Mutating a minibinder against a Bacillus TetR-family domain

The target is the transcriptional regulator TetR C-terminal Firmicutes type domain-containing protein from Bacillus sp. M6-12.

Target sequence: MIIHHFIKVIETFKERGDLIDKPTPILLRMLLTFLYGYFSSRFVLITDNFVMDEEAELDEIVRFIMDGLRKPV

Starting binder sequence: NEEEEEEAELEYLKEQVAKILPLAAELLSTDDDDEFDRTLDEIVDIIKKLDPEEVLKQAFRQMLESGSISLEAIIMLAIISIVAVVVASNQ

Modelled complex:
Amino acid sequence: MIIHHFIKVIETFKERGDLIDKPTPILLRMLLTFLYGYFSSRFVLITDNFVMDEEAELDEIVRFIMDGLRKPV
Amino acid sequence: NEEEEEEAELEYLKEQVAKILPLAAELLSTDDDDEFDRTLDEIVDIIKKLDPEEVLKQAFRQMLESGSISLEAIIMLAIISIVAVVVASNQ
């Protein structure tokens, strides 16, 4: 099952100390829920009249994901 | 000029992300641990030569353009997100 391969990726980088130190099931759920929620909202709520500059939105989304996954300084 | 340089950089980024997506798909289907490790390393190596934030943005763009959602596609993007974080943290 493809979830198993994704878990293997998470654990590989946690062992190297490259990711935030949270339990693997938590990281999996947080990230997949956020990504699914974002794309679902974009496909359900698509209207050019309500969307900010797409580049500005992607900047904020990417920053949110990366800040949530990196180890605290 | 700046506009021409920006278009070339975007096209190169688009091409590199297009290479990453099949690798992420292969990573999810392989039953061989050596192939898994090699494929993951190749994804890391491609992203290391680029700006990881820009790579992730481009991956989002390509997913939005596809107009559909699948569990496999979401997990491929999640893998790219994790690799982008790892690369950014080591720069």
């Amino acid at each position: 099952m493809i979830i198993h391969h994704f878990i293997k990726v998470i654990e590989t980088f946690k062992e190297r100390g490259d990711l935030i130190d949270k339990p693997t099931p938590i990281l999996l759920r947080m990230l997949l829920t956020f990504l699914y929620g974002y794309f679902s909202s974009r496909f359900v709520l698509i209207t050019d009249n309500f969307v900010m500059d797409e580049e500005a939105e992607l900047d904020e989304i990417v920053r949110f994901i990366m800040d949530g996954l990196r180890k605290p300084v | 000029n700046e506009e021409e340089e920006e278009e070339a950089e975007l096209e190169y980024l688009k091409e590199q992300v297009a290479k990453i997506l099949p690798l992420a798909a292969e990573l999810l289907s392989t039953d061989d641990d050596d192939e898994f490790d090699r494929t993951l390393d190749e994804i890391v190596d491609i992203i290391k030569k680029l700006d990881p934030e820009e790579v992730l943005k481009q991956a989002f763009r390509q997913m939005l353009e596809s107009g559909s959602i699948s569990l496999e596609a979401i997990i491929m993007l999640a893998i790219i997100s994790i690799v982008a974080v790892v690369v950014a943290s080591n720069q």

The binding outcomes described here rest on predicted structures, so both are computed rather than measured.

The first variant carried G67T, at a binder loop glycine that only grazed the target's F43. It ranked level with the starting design, which remained the reference. Threonine came no closer to packing on F43, suggesting that the added side chain found little to hold.

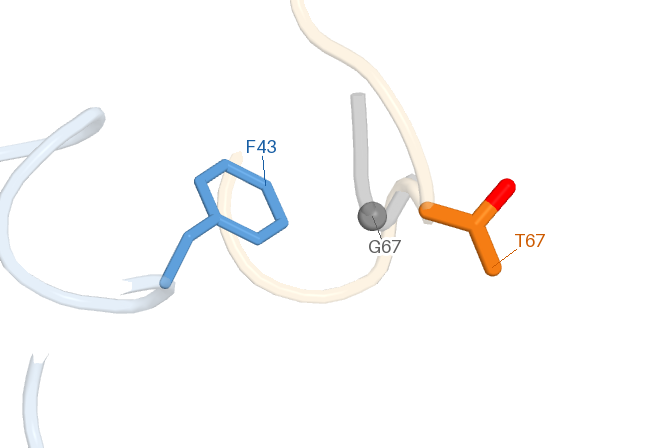
G67T beside target F43, with the old side chain in gray, the new one in orange and target residues in blue, as in all close-ups. The close-ups each come from a single predicted structure, whose polar contacts are dashed; only those that persist from model to model count as bonds in the text.

F60H and A78T came together. F60, on the binder's third helix, lay against target L35, Y38, F39, L58, I61, V62 and I65, while A78, on the fourth, met target F6 and L31. The variant ranked far worse and was dropped. Histidine retained only Y38, L58 and I61, whereas threonine kept alanine's partners and added L35. A smaller, polar ring in so hydrophobic a pocket is the likelier culprit, though neither mutation was tested alone.

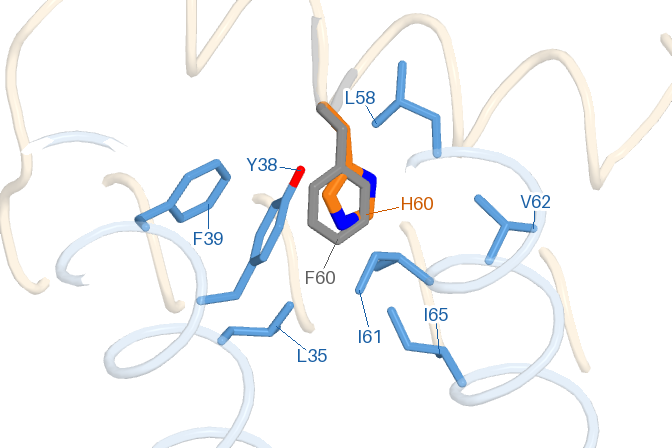
F60H among target L35, Y38, F39, L58, I61, V62 and I65.

L28E was paired with E72D. The binder's L28, on the first helix, rested on target I2 and hydrogen-bonded to target H5 through its backbone; E72 just brushed I2. The ranking hardly moved, and the reference stayed. Glutamate gave up the I2 packing but preserved the backbone bond, and aspartate remained peripheral, so neither original side chain seemed essential.

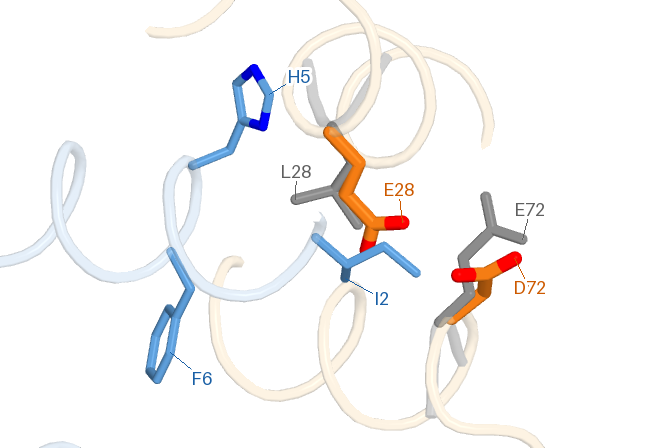
L28E and E72D near target I2, H5 and F6.

E2S altered a binder residue with no consistent target contact, and the accompanying M63I altered a third-helix methionine lying on target F39. In silico, this variant performed much like the reference and was not kept. Serine stayed out of the interface, and isoleucine still covered F39, apparently an adequate hydrophobic substitute.

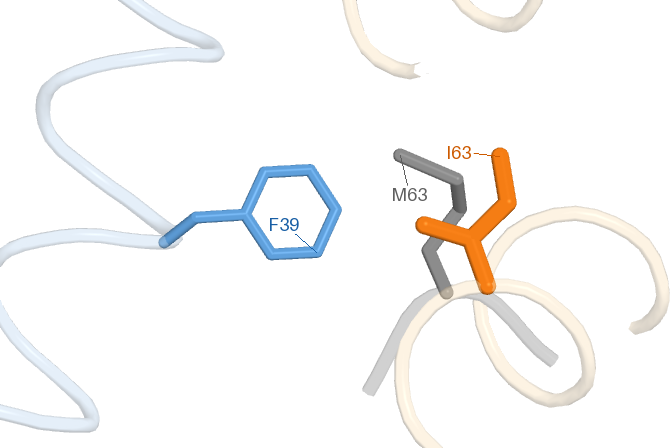
M63I against target F39.

The next variant combined L28F, at the binder's contact with target I2 and H5, with I69L, at a loop residue nestled against target Y36, F39 and F43. Predicted binding was essentially unchanged, leaving the reference in place. Phenylalanine still met I2, while the backbone bond to H5 passed to binder L27. Leucine held the same aromatic partners and added target S40, consistent with either aliphatic shape fitting there.

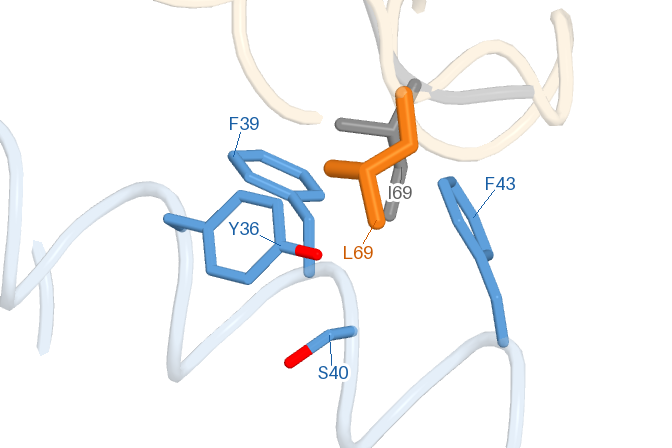
I69L with target Y36, F39, S40 and F43.

G67A returned to the binder glycine at the edge of target F43. It ranked neither better nor worse and was set aside. Alanine made no lasting target contact, so this loop position appeared to tolerate a small side chain without profiting from it.

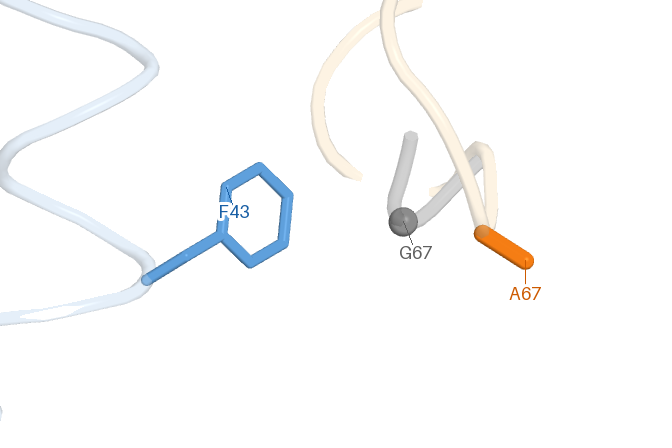
G67A near target F43.

L40I changed a second-helix binder residue that touched target F13, and I75M a fourth-helix residue that sat on target I2, I3 and F6. Together they tied with the reference and were not retained. Isoleucine reached target T12 as well as F13, and methionine kept all of its predecessor's partners. Both sites stayed hydrophobic, which probably explains the tolerance.

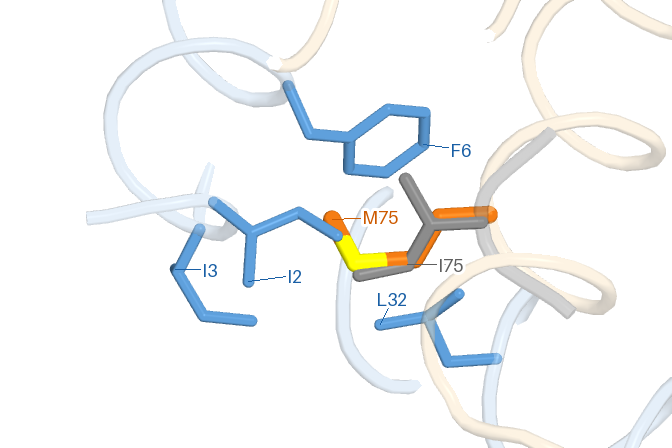
I75M with target I2, I3, F6 and L32.

E72T removed the charge from the binder glutamate that skimmed target I2. The ranking was about the same, and the starting design remained the reference. Threonine was equally marginal to I2, suggesting that the charge contributed little.

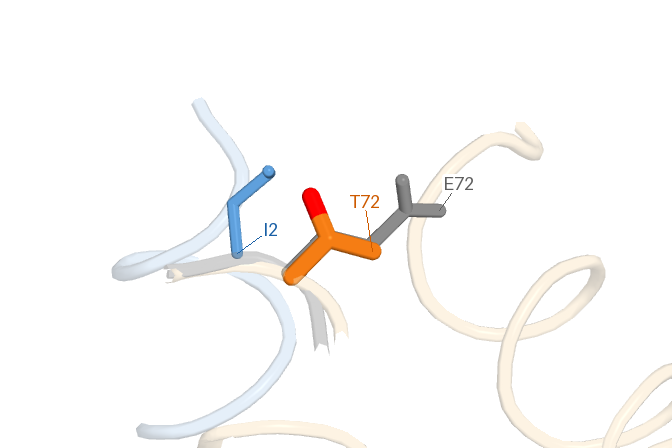
E72T beside target I2.

S81A and A84V both fell on the binder's fourth helix, where S81 lightly touched target I65 and L69, and A84 lightly touched target M66. This variant was predicted to bind more tightly and became the reference. Valine now packed properly on M66, while alanine merely grazed I65. Nearby, binder L77 gained target L35, although binder L56 lost M66. Filling space over the methionine and removing a hydroxyl from nonpolar surroundings could each have helped; the pairing left their shares unresolved.

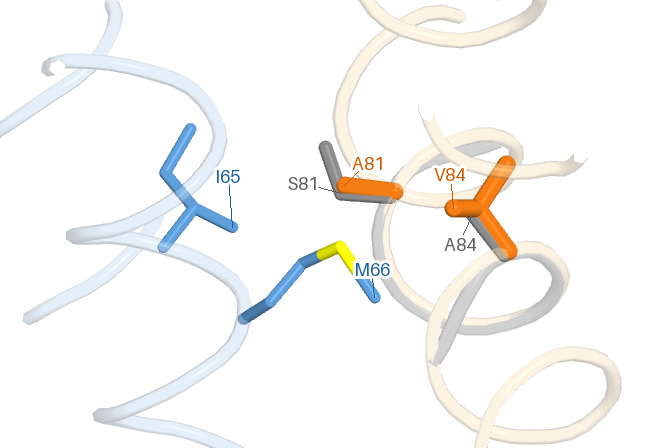
S81A and A84V facing target I65 and M66.

On that background, L40F enlarged the binder leucine resting on target F13. The variant underperformed in silico and was discarded. Phenylalanine contacted target V9 in addition to F13, but binder N90 lost a hydrogen bond to target D18. Since isoleucine had been tolerated here in a pair, the larger ring may have crowded the area around F13.

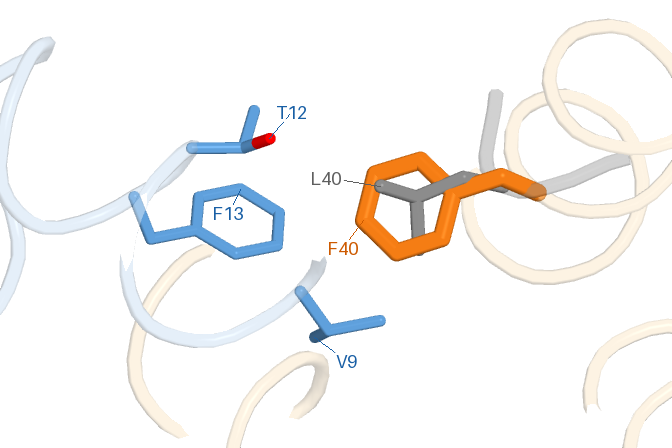
L40F near target V9, T12 and F13.

K57N replaced a third-helix binder lysine that formed salt bridges with target E55 and D59 and lay along L58, D59 and V62. Predicted binding was weaker, so lysine stayed. Asparagine still touched L58 and hydrogen-bonded to D59, but both salt bridges and its V62 contact were gone. A short, neutral side chain presumably could not serve this acidic patch as a long, positive one did.

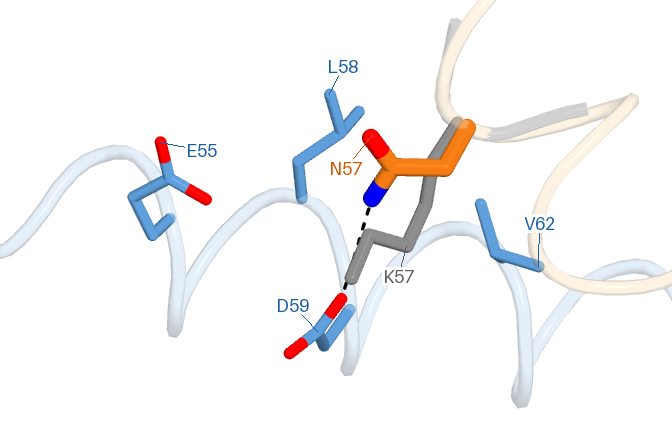
K57N with target E55, L58, D59 and V62.

F60Y was combined with L77P. In the reference, binder F60 sat among target L35, Y38, F39, L58, I61 and I65, and binder L77 covered L35 and F39. The pair ranked worse and went no further. Tyrosine lost Y38 and L58 while picking up V62, and proline kept only F39. The hydroxyl may have suited the nonpolar pocket poorly, but proline, which cannot donate a backbone hydrogen bond, could equally have disturbed the fourth helix.

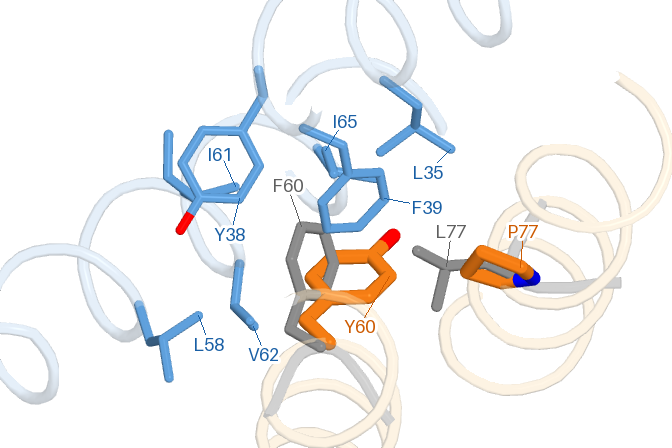
F60Y and L77P with target L35, Y38, F39, L58, I61, V62 and I65.

L27D and K57R changed a first-helix binder leucine on the fringe of target H5 and V9, and the lysine bridging target E55 and D59. The variant was predicted to bind more weakly and was rejected. Aspartate had no stable target contact. Arginine kept L58, V62 and the D59 salt bridge but, like asparagine, missed E55. Reaching both acids may therefore matter beyond simply carrying a positive charge, though L27D might also have been responsible.

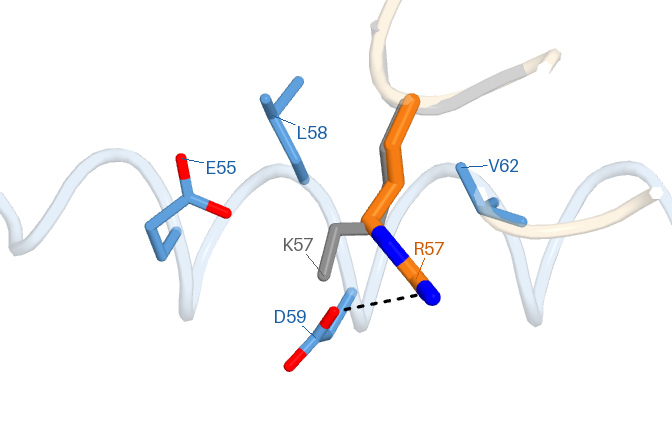
K57R with target E55, L58, D59 and V62.

L28F appeared again, now with G67N, at binder positions that respectively packed on target I2 and grazed target F43. This combination underperformed the reference in silico and was left behind. Phenylalanine kept I2, asparagine had no persistent partner, and binder E53 lost target M66. L28F had been tolerated earlier, which casts some suspicion on G67N, but the background differed and the contacts offered no clear explanation.

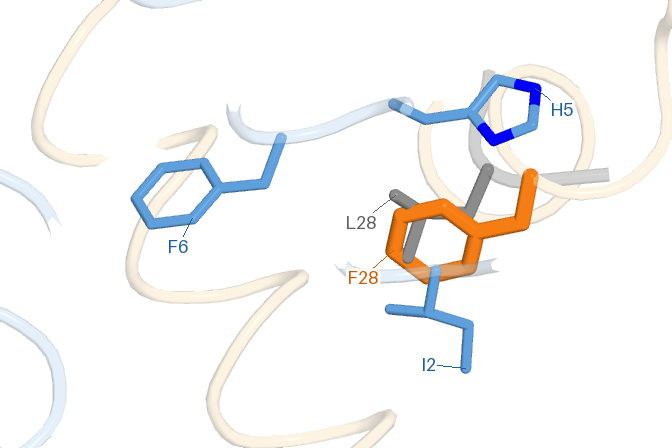
L28F near target I2, H5 and F6.

L27F was next tested with I82L. Binder L27 only skirted target H5 and V9, whereas I82, on the fourth helix, was surrounded by target F6, I10, F13, L19 and L31. The variant ranked worse, and neither mutation was kept. Phenylalanine packed on H5 and V9, and leucine traded I10 for V9 and L69. Elsewhere, binder I79 lost V9 and binder N90 lost its bond to target D18, so the new contacts may have come at their neighbors' expense.

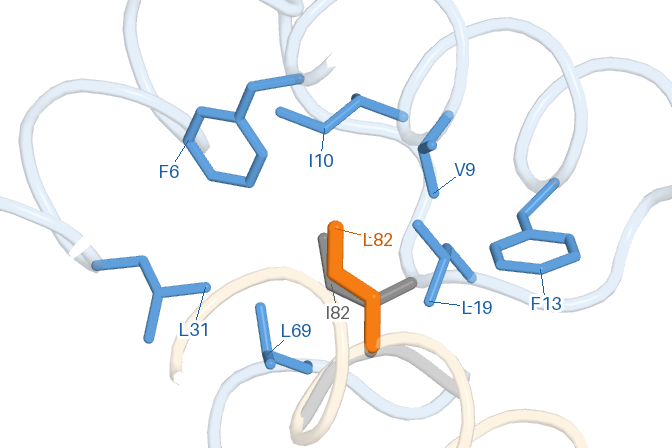
I82L among target F6, V9, I10, F13, L19, L31 and L69.

V86A shortened a fourth-helix binder residue in contact with target F13, D18 and L19. It outperformed the reference in silico and replaced it. Alanine kept F13 and D18 and released L19, which binder V85 picked up, while binder I82 gained target V9 and L69. The smaller side chain probably let this end of the helix settle more snugly; alanine's strong helix preference may also have helped.

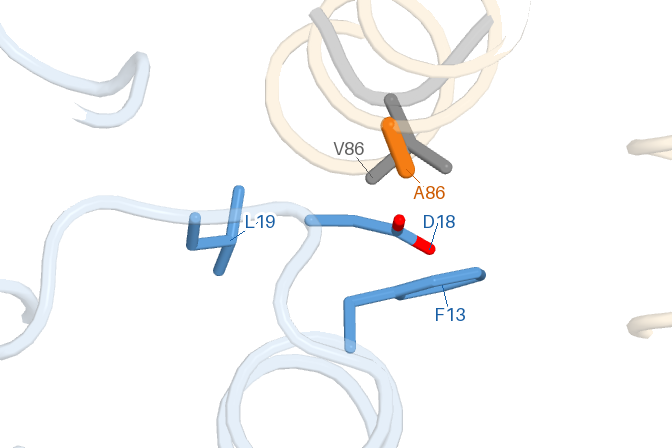
V86A with target F13, D18 and L19.

L27F was then paired with F36W. The binder's L27 still lay at the margin of target H5 and V9, and its F36, on the second helix, leaned on target H5, K8 and V9. Weaker binding was predicted, so the reference stood. F27 packed only on V9, tryptophan lost H5, and binder V44 came off target F13. Enlarging two side chains over the same stretch of target may have overfilled it, though either alone could have been the cause.

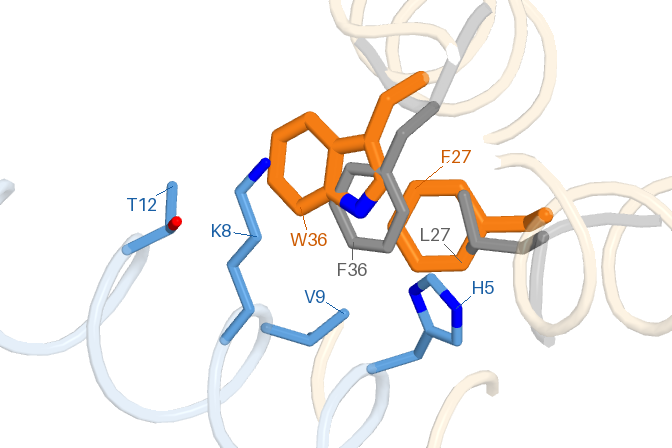
F36W and L27F near target H5, K8, V9 and T12.

A78G removed the binder methyl group that met target F6 and L31. The variant ranked on a par with the reference and was not adopted. Glycine made only glancing contact with target F6, L31 and L35, implying that the methyl's packing was dispensable.

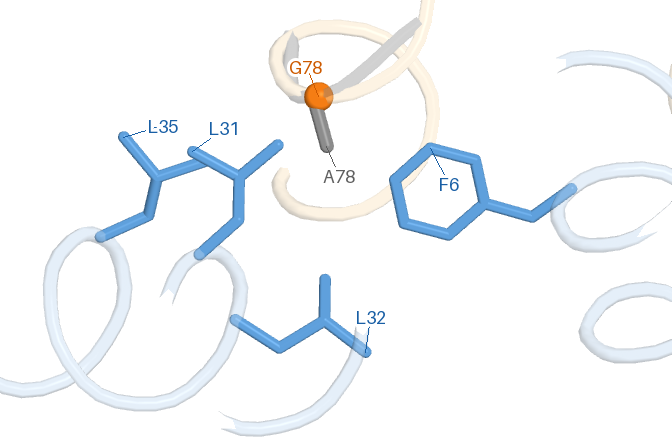
A78G near target F6, L31, L32 and L35.

The best design overall carried S81A, A84V and V86A. It ranked far better than the starting design, and its interface was predicted with confidence.

Final binder sequence: NEEEEEEAELEYLKEQVAKILPLAAELLSTDDDDEFDRTLDEIVDIIKKLDPEEVLKQAFRQMLESGSISLEAIIMLAIIAIVVVAVASNQ

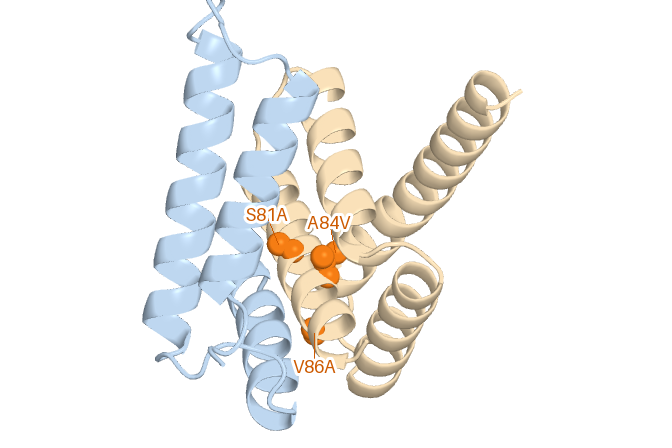
The whole final complex, with the target in pale blue, the binder in pale orange and side chains that differ from the start as orange spheres.

The predictions favor a closely fitted, mostly hydrophobic interface carried by the binder's third and fourth helices. On the third, they favor phenylalanine at 60, in the pocket around target L35, Y38, F39 and I61, and lysine at 57, bridging target E55 and D59. On the fourth, they favor isoleucine at 82 amid target I10, F13, L19 and L31, the pairing of alanine at 81 with valine at 84 by target I65 and M66, and a small alanine at 86 against target F13 and D18. Binder positions 63, 69 and 75 accepted similar hydrophobic replacements, and changes at 72 or small residues at 67 made little difference.

The predictions argue against shortening and neutralizing K57 or putting an aromatic ring at binder position 40. Less certainly, because these mutations came in pairs, they discourage polar rings at 60, proline at 77, leucine at 82 and extra bulk at 27 or 36. Around target F13 in particular, they favor compact side chains that leave their neighbors room to pack.